Designing an antibody against a Bradyrhizobium EamA-like transporter family protein

How can one binding surface suit charged side chains, greasy patches and a chain's tail all at once? This site on an EamA-like transporter family protein from Bradyrhizobium mixes arginines, a lysine and a glutamate with nonpolar residues, spread over helices and loops. Covering nonpolar surface is generally favorable, but a polar group taken out of water needs a new partner.

Target sequence: MDVLQISIAALPFLLSLVSRSSKAIAPCLLASIFTVLLGEEPHRAVVAWCVGVLIAAVALRERLRTI

Starting antibody variable domains: VH: QVQLVQSGAEMKKPGSSVKVSCKASGGSSIYYRWDWVRQAPGQGLEWMGGIRQIDGKTKYAEKFQGRLTITADRATNTAYMELSSLRFEDTAIYYCARVELDPEDFEIYFYWGQGTLVTVSS VL: DIVMTQSPLSLPVTPGEPASISCRSNQSEGHLSFYVHLNWYLQRPGQSPQVLIYFADERYPGVPDRFSGSGSGTDFTLKISRVEAEDVGVYYCMQEYEFPFTFGPGTKVDIK

The structures are computed, and each change's effect is inferred from a model's rating of the interface, with nothing measured. Numbering is sequential along each chain, not by an antibody scheme. Antibody residues are marked heavy or light, and all others belong to the target. Each step alters the current lead, the best design so far, and is compared with it.

Step 1. Problem: Heavy F106, in the CDR-H3 loop, rests against target V18, L60 and R63, and its backbone hydrogen bonds to R63. What follows from F to V at position 106? Solution: Predicted binding is about the same, and the change is not kept. Valine retains V18, R63 and the backbone bond but misses L60, which suggests that the ring's extra reach adds little.

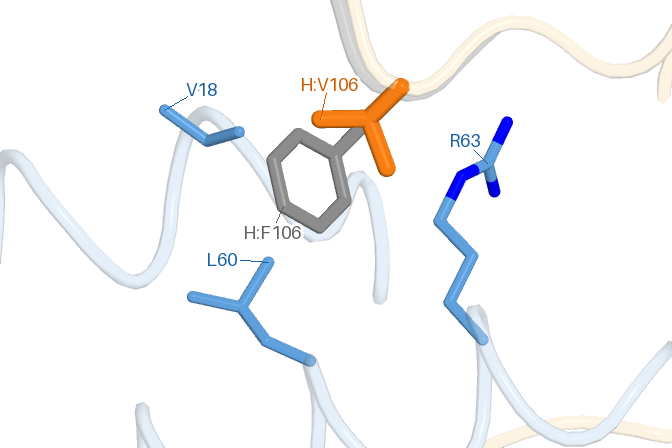
Heavy F to V at position 106, with the old side chain gray, the new one orange, and target V18, L60 and R63 blue. Here and below, any dashes link polar atoms that lie close in one sampled model; the description keeps to bonds found in a majority of the models.

Step 2. Problem: Isoleucine is one carbon larger than valine. How does heavy F to I at position 106 fare against the same V18, L60 and R63 patch? Solution: It scores level with the current lead, which stays. Isoleucine makes the same contacts as valine, while elsewhere light E58 gains a salt bridge to R20. This position seems to tolerate smaller nonpolar side chains.

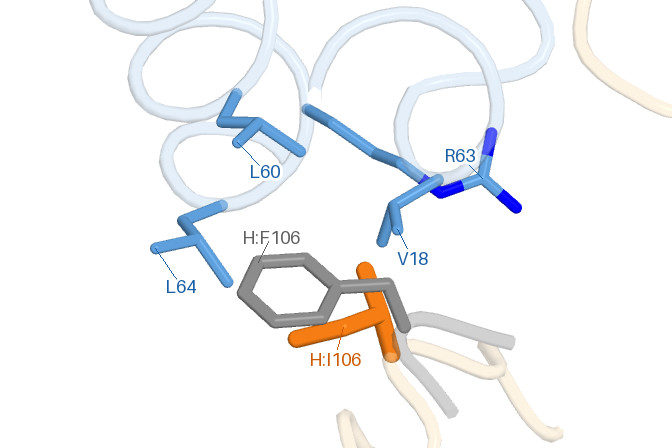
Heavy F to I at position 106, beside target V18, L60, R63 and L64.

Step 3. Problem: Light F34, in CDR-L1, nestles among target K23, A24, I55, V58, A59 and E62, and its backbone bonds to S21 and E62. What does F to L at position 34 do? Solution: Predicted binding is weaker, so phenylalanine stays. The modelled placement is too uncertain for contacts to be read. Leucine may be too small for this broad patch.

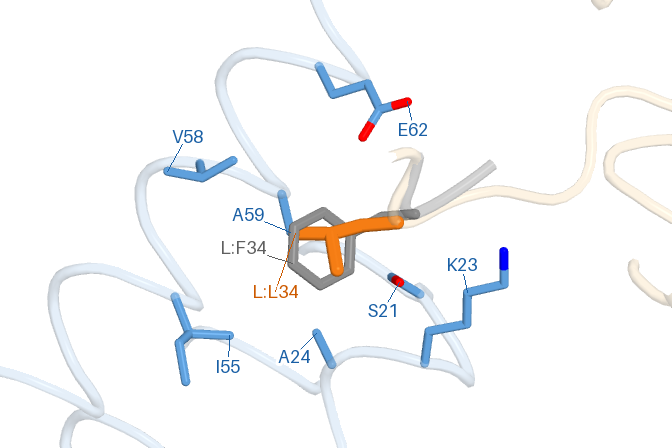
Light F to L at position 34, among target K23, A24, I55, V58 and A59.

Step 4. Problem: Neighboring light Y35 touches target S21, E62 and R63 and hydrogen bonds to the S19 backbone. What about Y to L at position 35? Solution: The change is expected to reduce affinity and is dropped. No reliable arrangement emerges, so the reason is tentative: leucine has neither a flat ring for packing nor a hydroxyl for bonding.

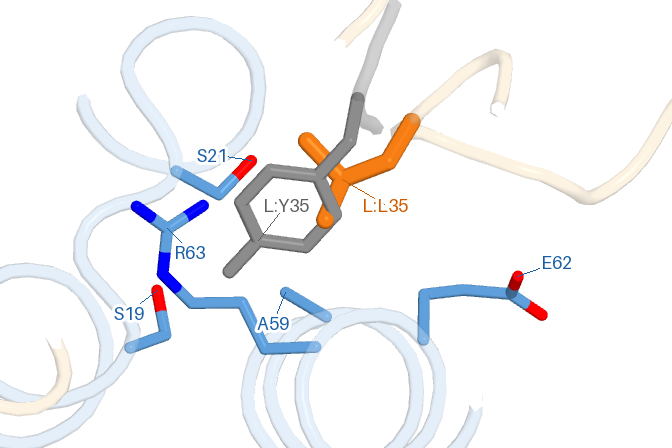
Light Y to L at position 35, near target S19, S21, E62 and R63.

Step 5. Problem: Heavy I108, in CDR-H3, leans on T66 in the target's tail. What is the effect of I to R at position 108? Solution: The modelled interaction gets much stronger, and this becomes the current lead. Arginine hydrogen bonds to the R65 backbone, and heavy L101 trades contacts with R63 and I67 for R65 and T66. Despite the site's positive charge, a long hydrogen bond donor probably suits the tail's backbone carbonyls.

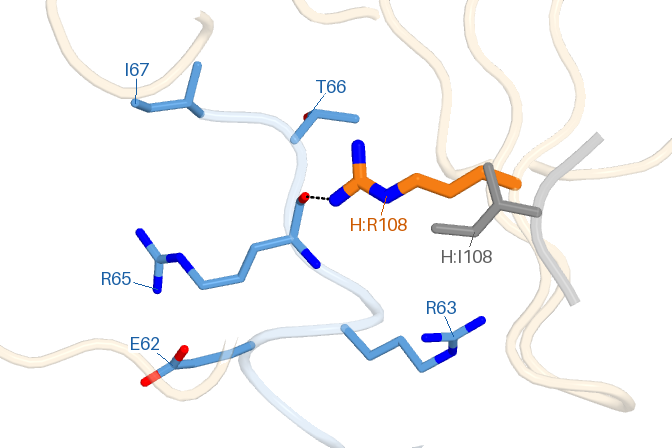
Heavy I to R at position 108, with target R63, R65, T66 and I67.

Step 6. Problem: Light Y54, a framework residue, only grazes target R20 and R63. How does Y to W at position 54 compare? Solution: The predicted effect is neutral, and tyrosine stays. The larger ring settles against R63, but that added contact apparently brings no net benefit.

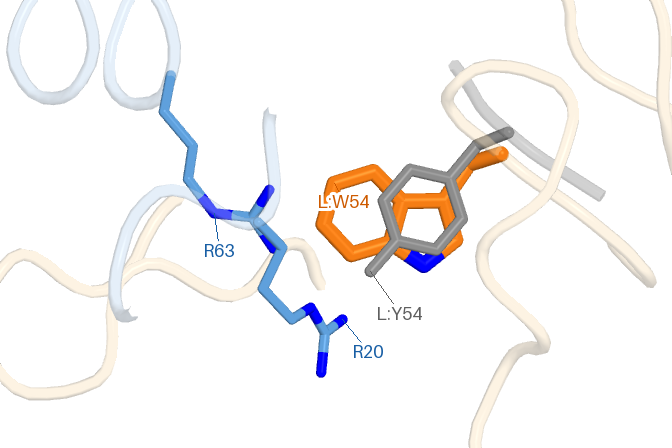
Light Y to W at position 54, beside target R20 and R63.

Step 7. Problem: With heavy R108 present, light F34 still covers the helical patch around A24, I55 and A59. What does F to L at position 34 do here? Solution: Predicted binding is much weaker, and the change is discarded. The antibody shifts, and leucine packs against only I55 and V58, keeping the backbone bond to S21 but losing that to E62. The ring probably helps seat the whole loop.

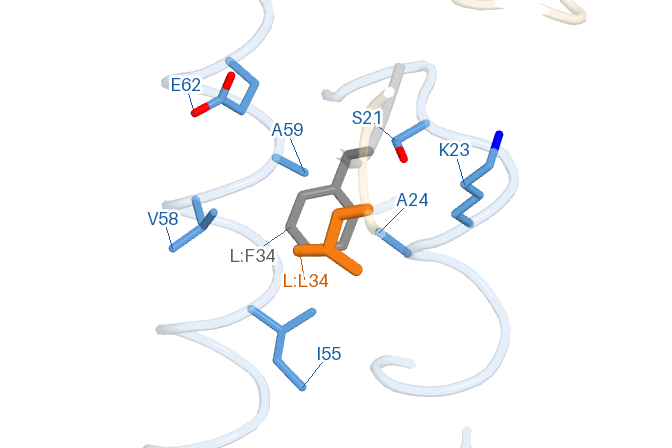
Light F to L at position 34, with target S21, I55, V58 and E62.

Step 8. Problem: Heavy P103 touches target L64 and light F99 touches I67, while heavy I54 and light Y97 have no consistent partner. What happens with heavy I to R at position 54 and P to F at position 103, plus light Y to D at position 97 and F to Y at position 99? Solution: The combination scores above the current lead and replaces it. Heavy R54 bonds to the I67 backbone, heavy F103 lies against L64, and light Y99 meets T66. Light D97 forms a salt bridge and a backbone bond with R65. Better polar pairing around the tail may explain the gain, though no single change can be credited.

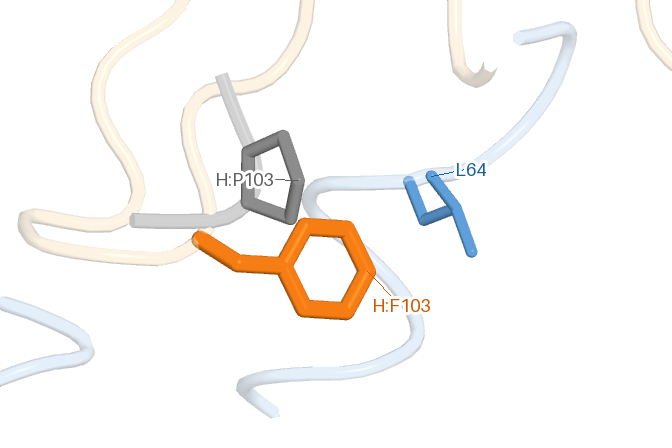
Heavy P to F at position 103, beside target L64.

Step 9. Problem: In this new lead, light F34 contacts K23, A24, I55, V58 and A59. How does F to L at position 34 fare now? Solution: The predicted effect is strongly negative, so the lead is unchanged. Leucine touches only K23 and loses both backbone bonds, and light S33 loses its own bond to K23. The added contacts at the tail apparently cannot substitute for the ring.

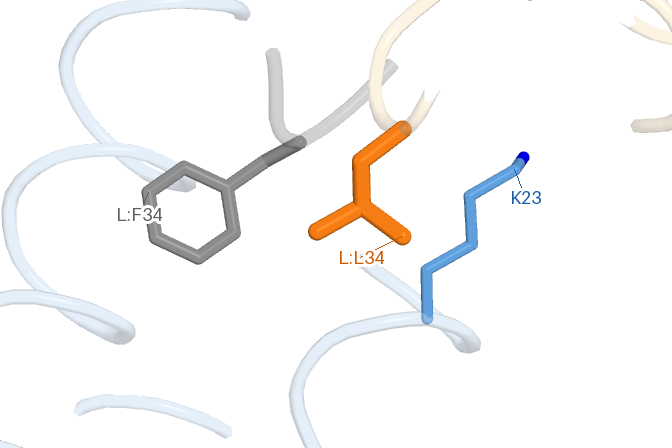
Light F to L at position 34, near target K23, with the old binder overlaid on the new pose.

Step 10. Problem: Light F55, in CDR-L2, lies against target R63. What comes of F to H at position 55? Solution: The modelled interaction gets much weaker, and phenylalanine is retained. Histidine hardly reaches R63, and heavy F106 loses a backbone bond to R20. A smaller, more polar ring probably offers arginine a poorer face to rest on.

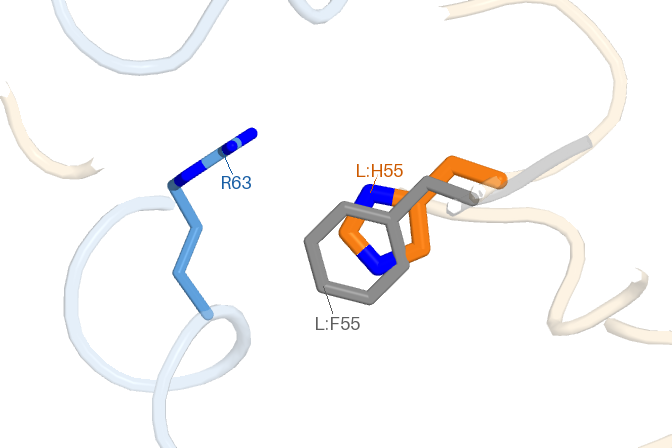
Light F to H at position 55, beside target R63.

Step 11. Problem: Heavy D105 bonds through its backbone to R20, heavy R108 bonds to the R63 and R65 backbones, heavy F110 has no stable contact, and light F34 covers its patch. What follows from heavy D to Y at position 105, R to Y at position 108 and F to Y at position 110, with light F to L at position 34? Solution: The set scores far below the current lead and is dropped. Heavy Y105 only brushes R20, heavy Y108 keeps the R63 bond but loses R65, and heavy Y110 remains unengaged. Light L34 touches V58, A59 and E62 without its backbone bonds. Since that change is very costly alone, the others are hard to judge.

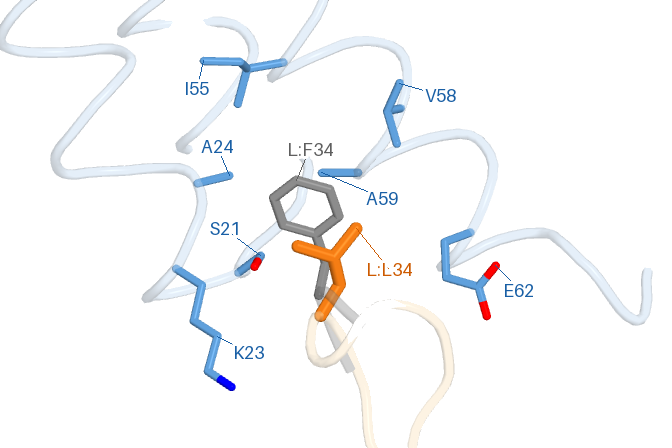
Light F to L at position 34, with target K23, V58, A59 and E62.

Step 12. Problem: Light F34 spans the target from K23 and A24 to I55, V58 and A59. What does a differently branched side chain do, with F to I at position 34? Solution: It is expected to reduce affinity greatly and is not adopted. Isoleucine makes only glancing contact with K23, and light S33 and light Y35 each lose a hydrogen bond. Together with leucine, this suggests that hydrophobicity is insufficient without the ring's size and flatness.

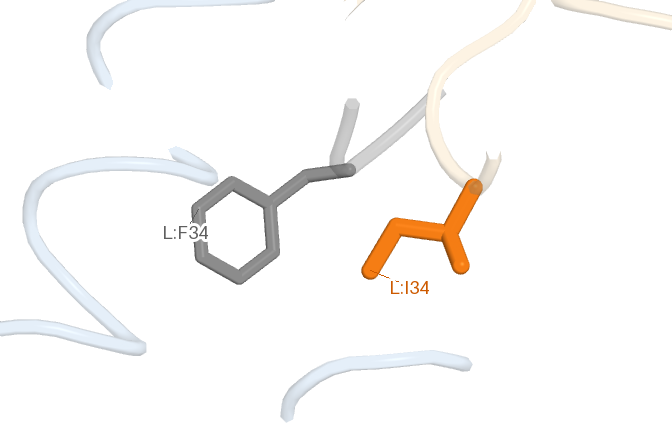
Light F to I at position 34, with the old binder overlaid on the new pose and no target residue close enough to draw.

Step 13. Problem: Heavy F106 touches V18 and L60, light F34 and light Y35 share the surface around S21 and A59, and light Y99 meets T66. What results from heavy F to L at position 106, with light F to L at position 34, Y to E at position 35 and Y to D at position 99? Solution: Predicted binding is far weaker, and none is kept. Heavy L106 rests on R20, light L34 reaches only I55 and V58, and light D99 loses steady contact. Light E35 forms salt bridges with K23 and R63, but these seemingly cannot repay the lost aromatic packing.

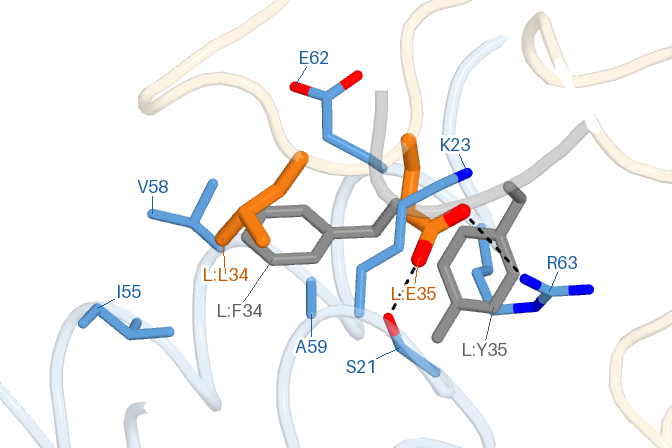
Light F to L at position 34 and Y to E at position 35, among target K23, I55, V58 and R63.

Step 14. Problem: Heavy R54 and heavy R108 bond to backbone in and near the target's tail, light S33 bonds to K23, and light H37 contacts E62 and R65. What about heavy R to I at positions 54 and 108, with light S to T at position 33 and H to R at position 37? Solution: The predicted effect is negative, and the current lead stands. Light T33 keeps the K23 bond, and light R37 bonds to T66 and the E62 backbone. Heavy I54 disengages and heavy I108 merely touches T66. Losing the heavy arginines' bonds is a plausible cause, though this step does not isolate it.

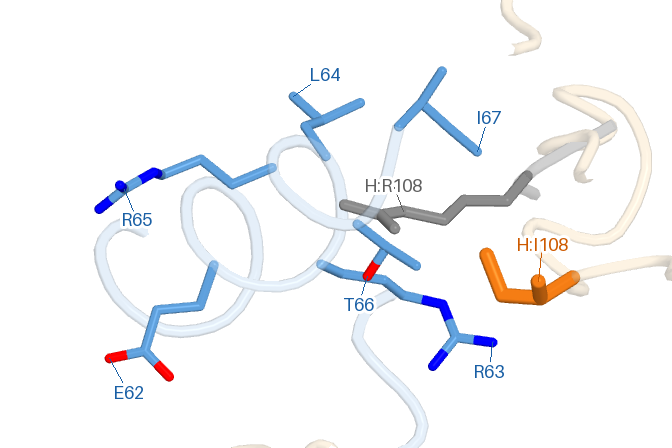
Heavy R to I at position 108, with target R63, R65, T66 and I67.

Step 15. Problem: Heavy E107, in CDR-H3, forms a salt bridge with target R20. What is the effect of E to T at position 107? Solution: It is expected to enhance affinity and is carried forward. Threonine hydrogen bonds to R20 in place of the salt bridge. The contacts alone do not explain the gain, though a small neutral group may cost less to remove from water.

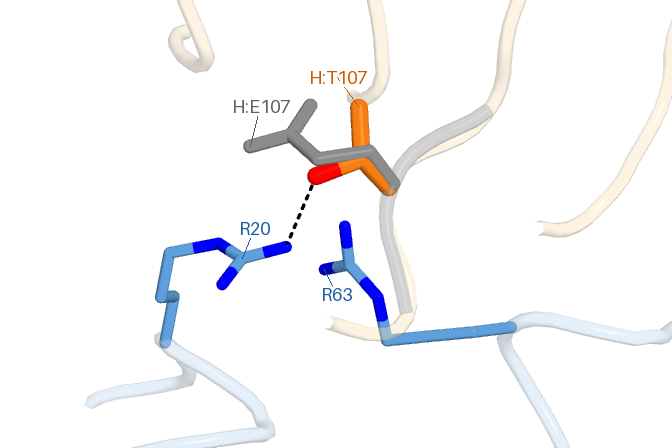
Heavy E to T at position 107, beside target R20 and R63.

Step 16. Problem: Heavy R108 and light D97 both engage R65, while light S33 and light F34 both contact K23. What happens with heavy R to I at position 108, plus light S to T at position 33, F to L at position 34 and D to E at position 97? Solution: The modelled interaction gets far weaker, and the set is rejected. Light E97 preserves the salt bridge and light T33 bonds to E62, but light L34 scarcely meets K23, and heavy I108 lies against R63 and T66 without hydrogen bonds. Weakening two separate footholds probably accounts for the drop.

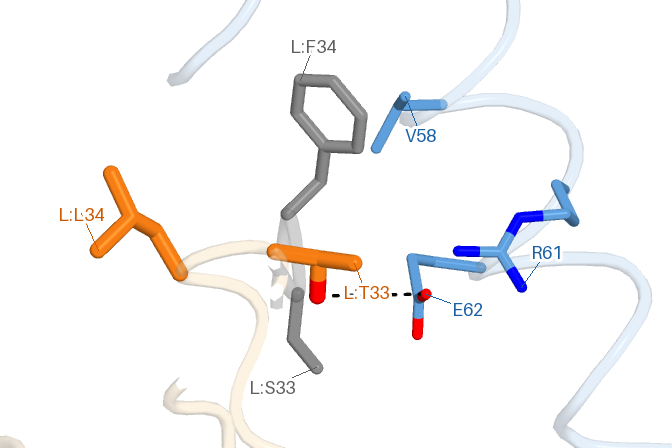
Light F to L at position 34 and S to T at position 33, near target V58, R61 and E62, with the old binder overlaid on the new pose.

Step 17. Problem: Heavy D105 bonds to R20, light F34 covers the helical patch, light H37 bonds to E62, and light F55 touches R63. How does heavy D to W at position 105 fare with light F to L at position 34, H to D at position 37 and F to W at position 55? Solution: It scores far below the current lead, which is retained. Heavy W105 and light D37 find no lasting partner, light L34 touches only K23, and light W55 moves to R20. The missing ring at light position 34 likely contributes, but the effects cannot be separated.

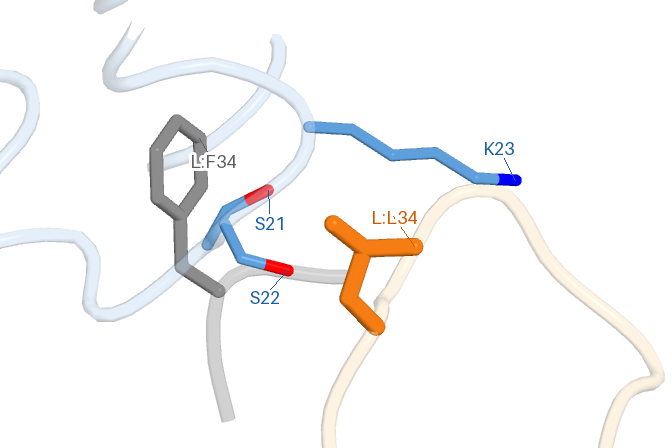
Light F to L at position 34, near target S21, S22 and K23, with the old binder overlaid on the new pose.

The best design overall is the lead from step 15, whose predicted binding is far stronger than the starting antibody's. It carries heavy R54, F103, T107 and R108, together with light D97 and Y99.

Final sequences: VH: QVQLVQSGAEMKKPGSSVKVSCKASGGSSIYYRWDWVRQAPGQGLEWMGGIRQRDGKTKYAEKFQGRLTITADRATNTAYMELSSLRFEDTAIYYCARVELDFEDFTRYFYWGQGTLVTVSS VL: DIVMTQSPLSLPVTPGEPASISCRSNQSEGHLSFYVHLNWYLQRPGQSPQVLIYFADERYPGVPDRFSGSGSGTDFTLKISRVEAEDVGVYYCMQEDEYPFTFGPGTKVDIK

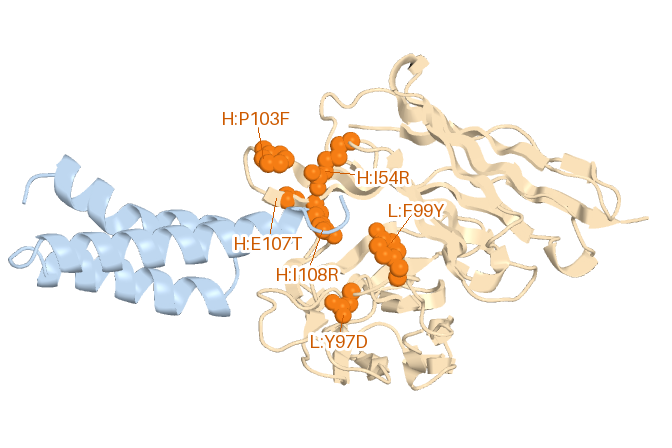
The final complex, with the target pale blue, the binder pale orange, and side chains that differ from the start as orange spheres.

What does this target want from a binder? On its helical surface, the predictions favor aromatic side chains: light F34 across K23, A24, I55, V58 and A59, light Y35 pairing a ring with hydrogen bonds, and light F55 against R63.

At the tail, they favor long donors that reach the target's backbone, most clearly heavy R108. Heavy R54 at I67, heavy F103 at L64, acidic light D97 at R65 and light Y99 at T66 are supported only as a group. Beside R20, they prefer threonine to glutamate at heavy position 107, so an opposite charge is not always the best partner for arginine. In the leads tested, heavy position 106 tolerates valine or isoleucine, and light position 54 tolerates tryptophan.

The predictions argue against leucine or isoleucine at light position 34, leucine at light position 35, histidine at light position 55, and giving up the hydrogen bonds of heavy R108 for nonpolar packing alone.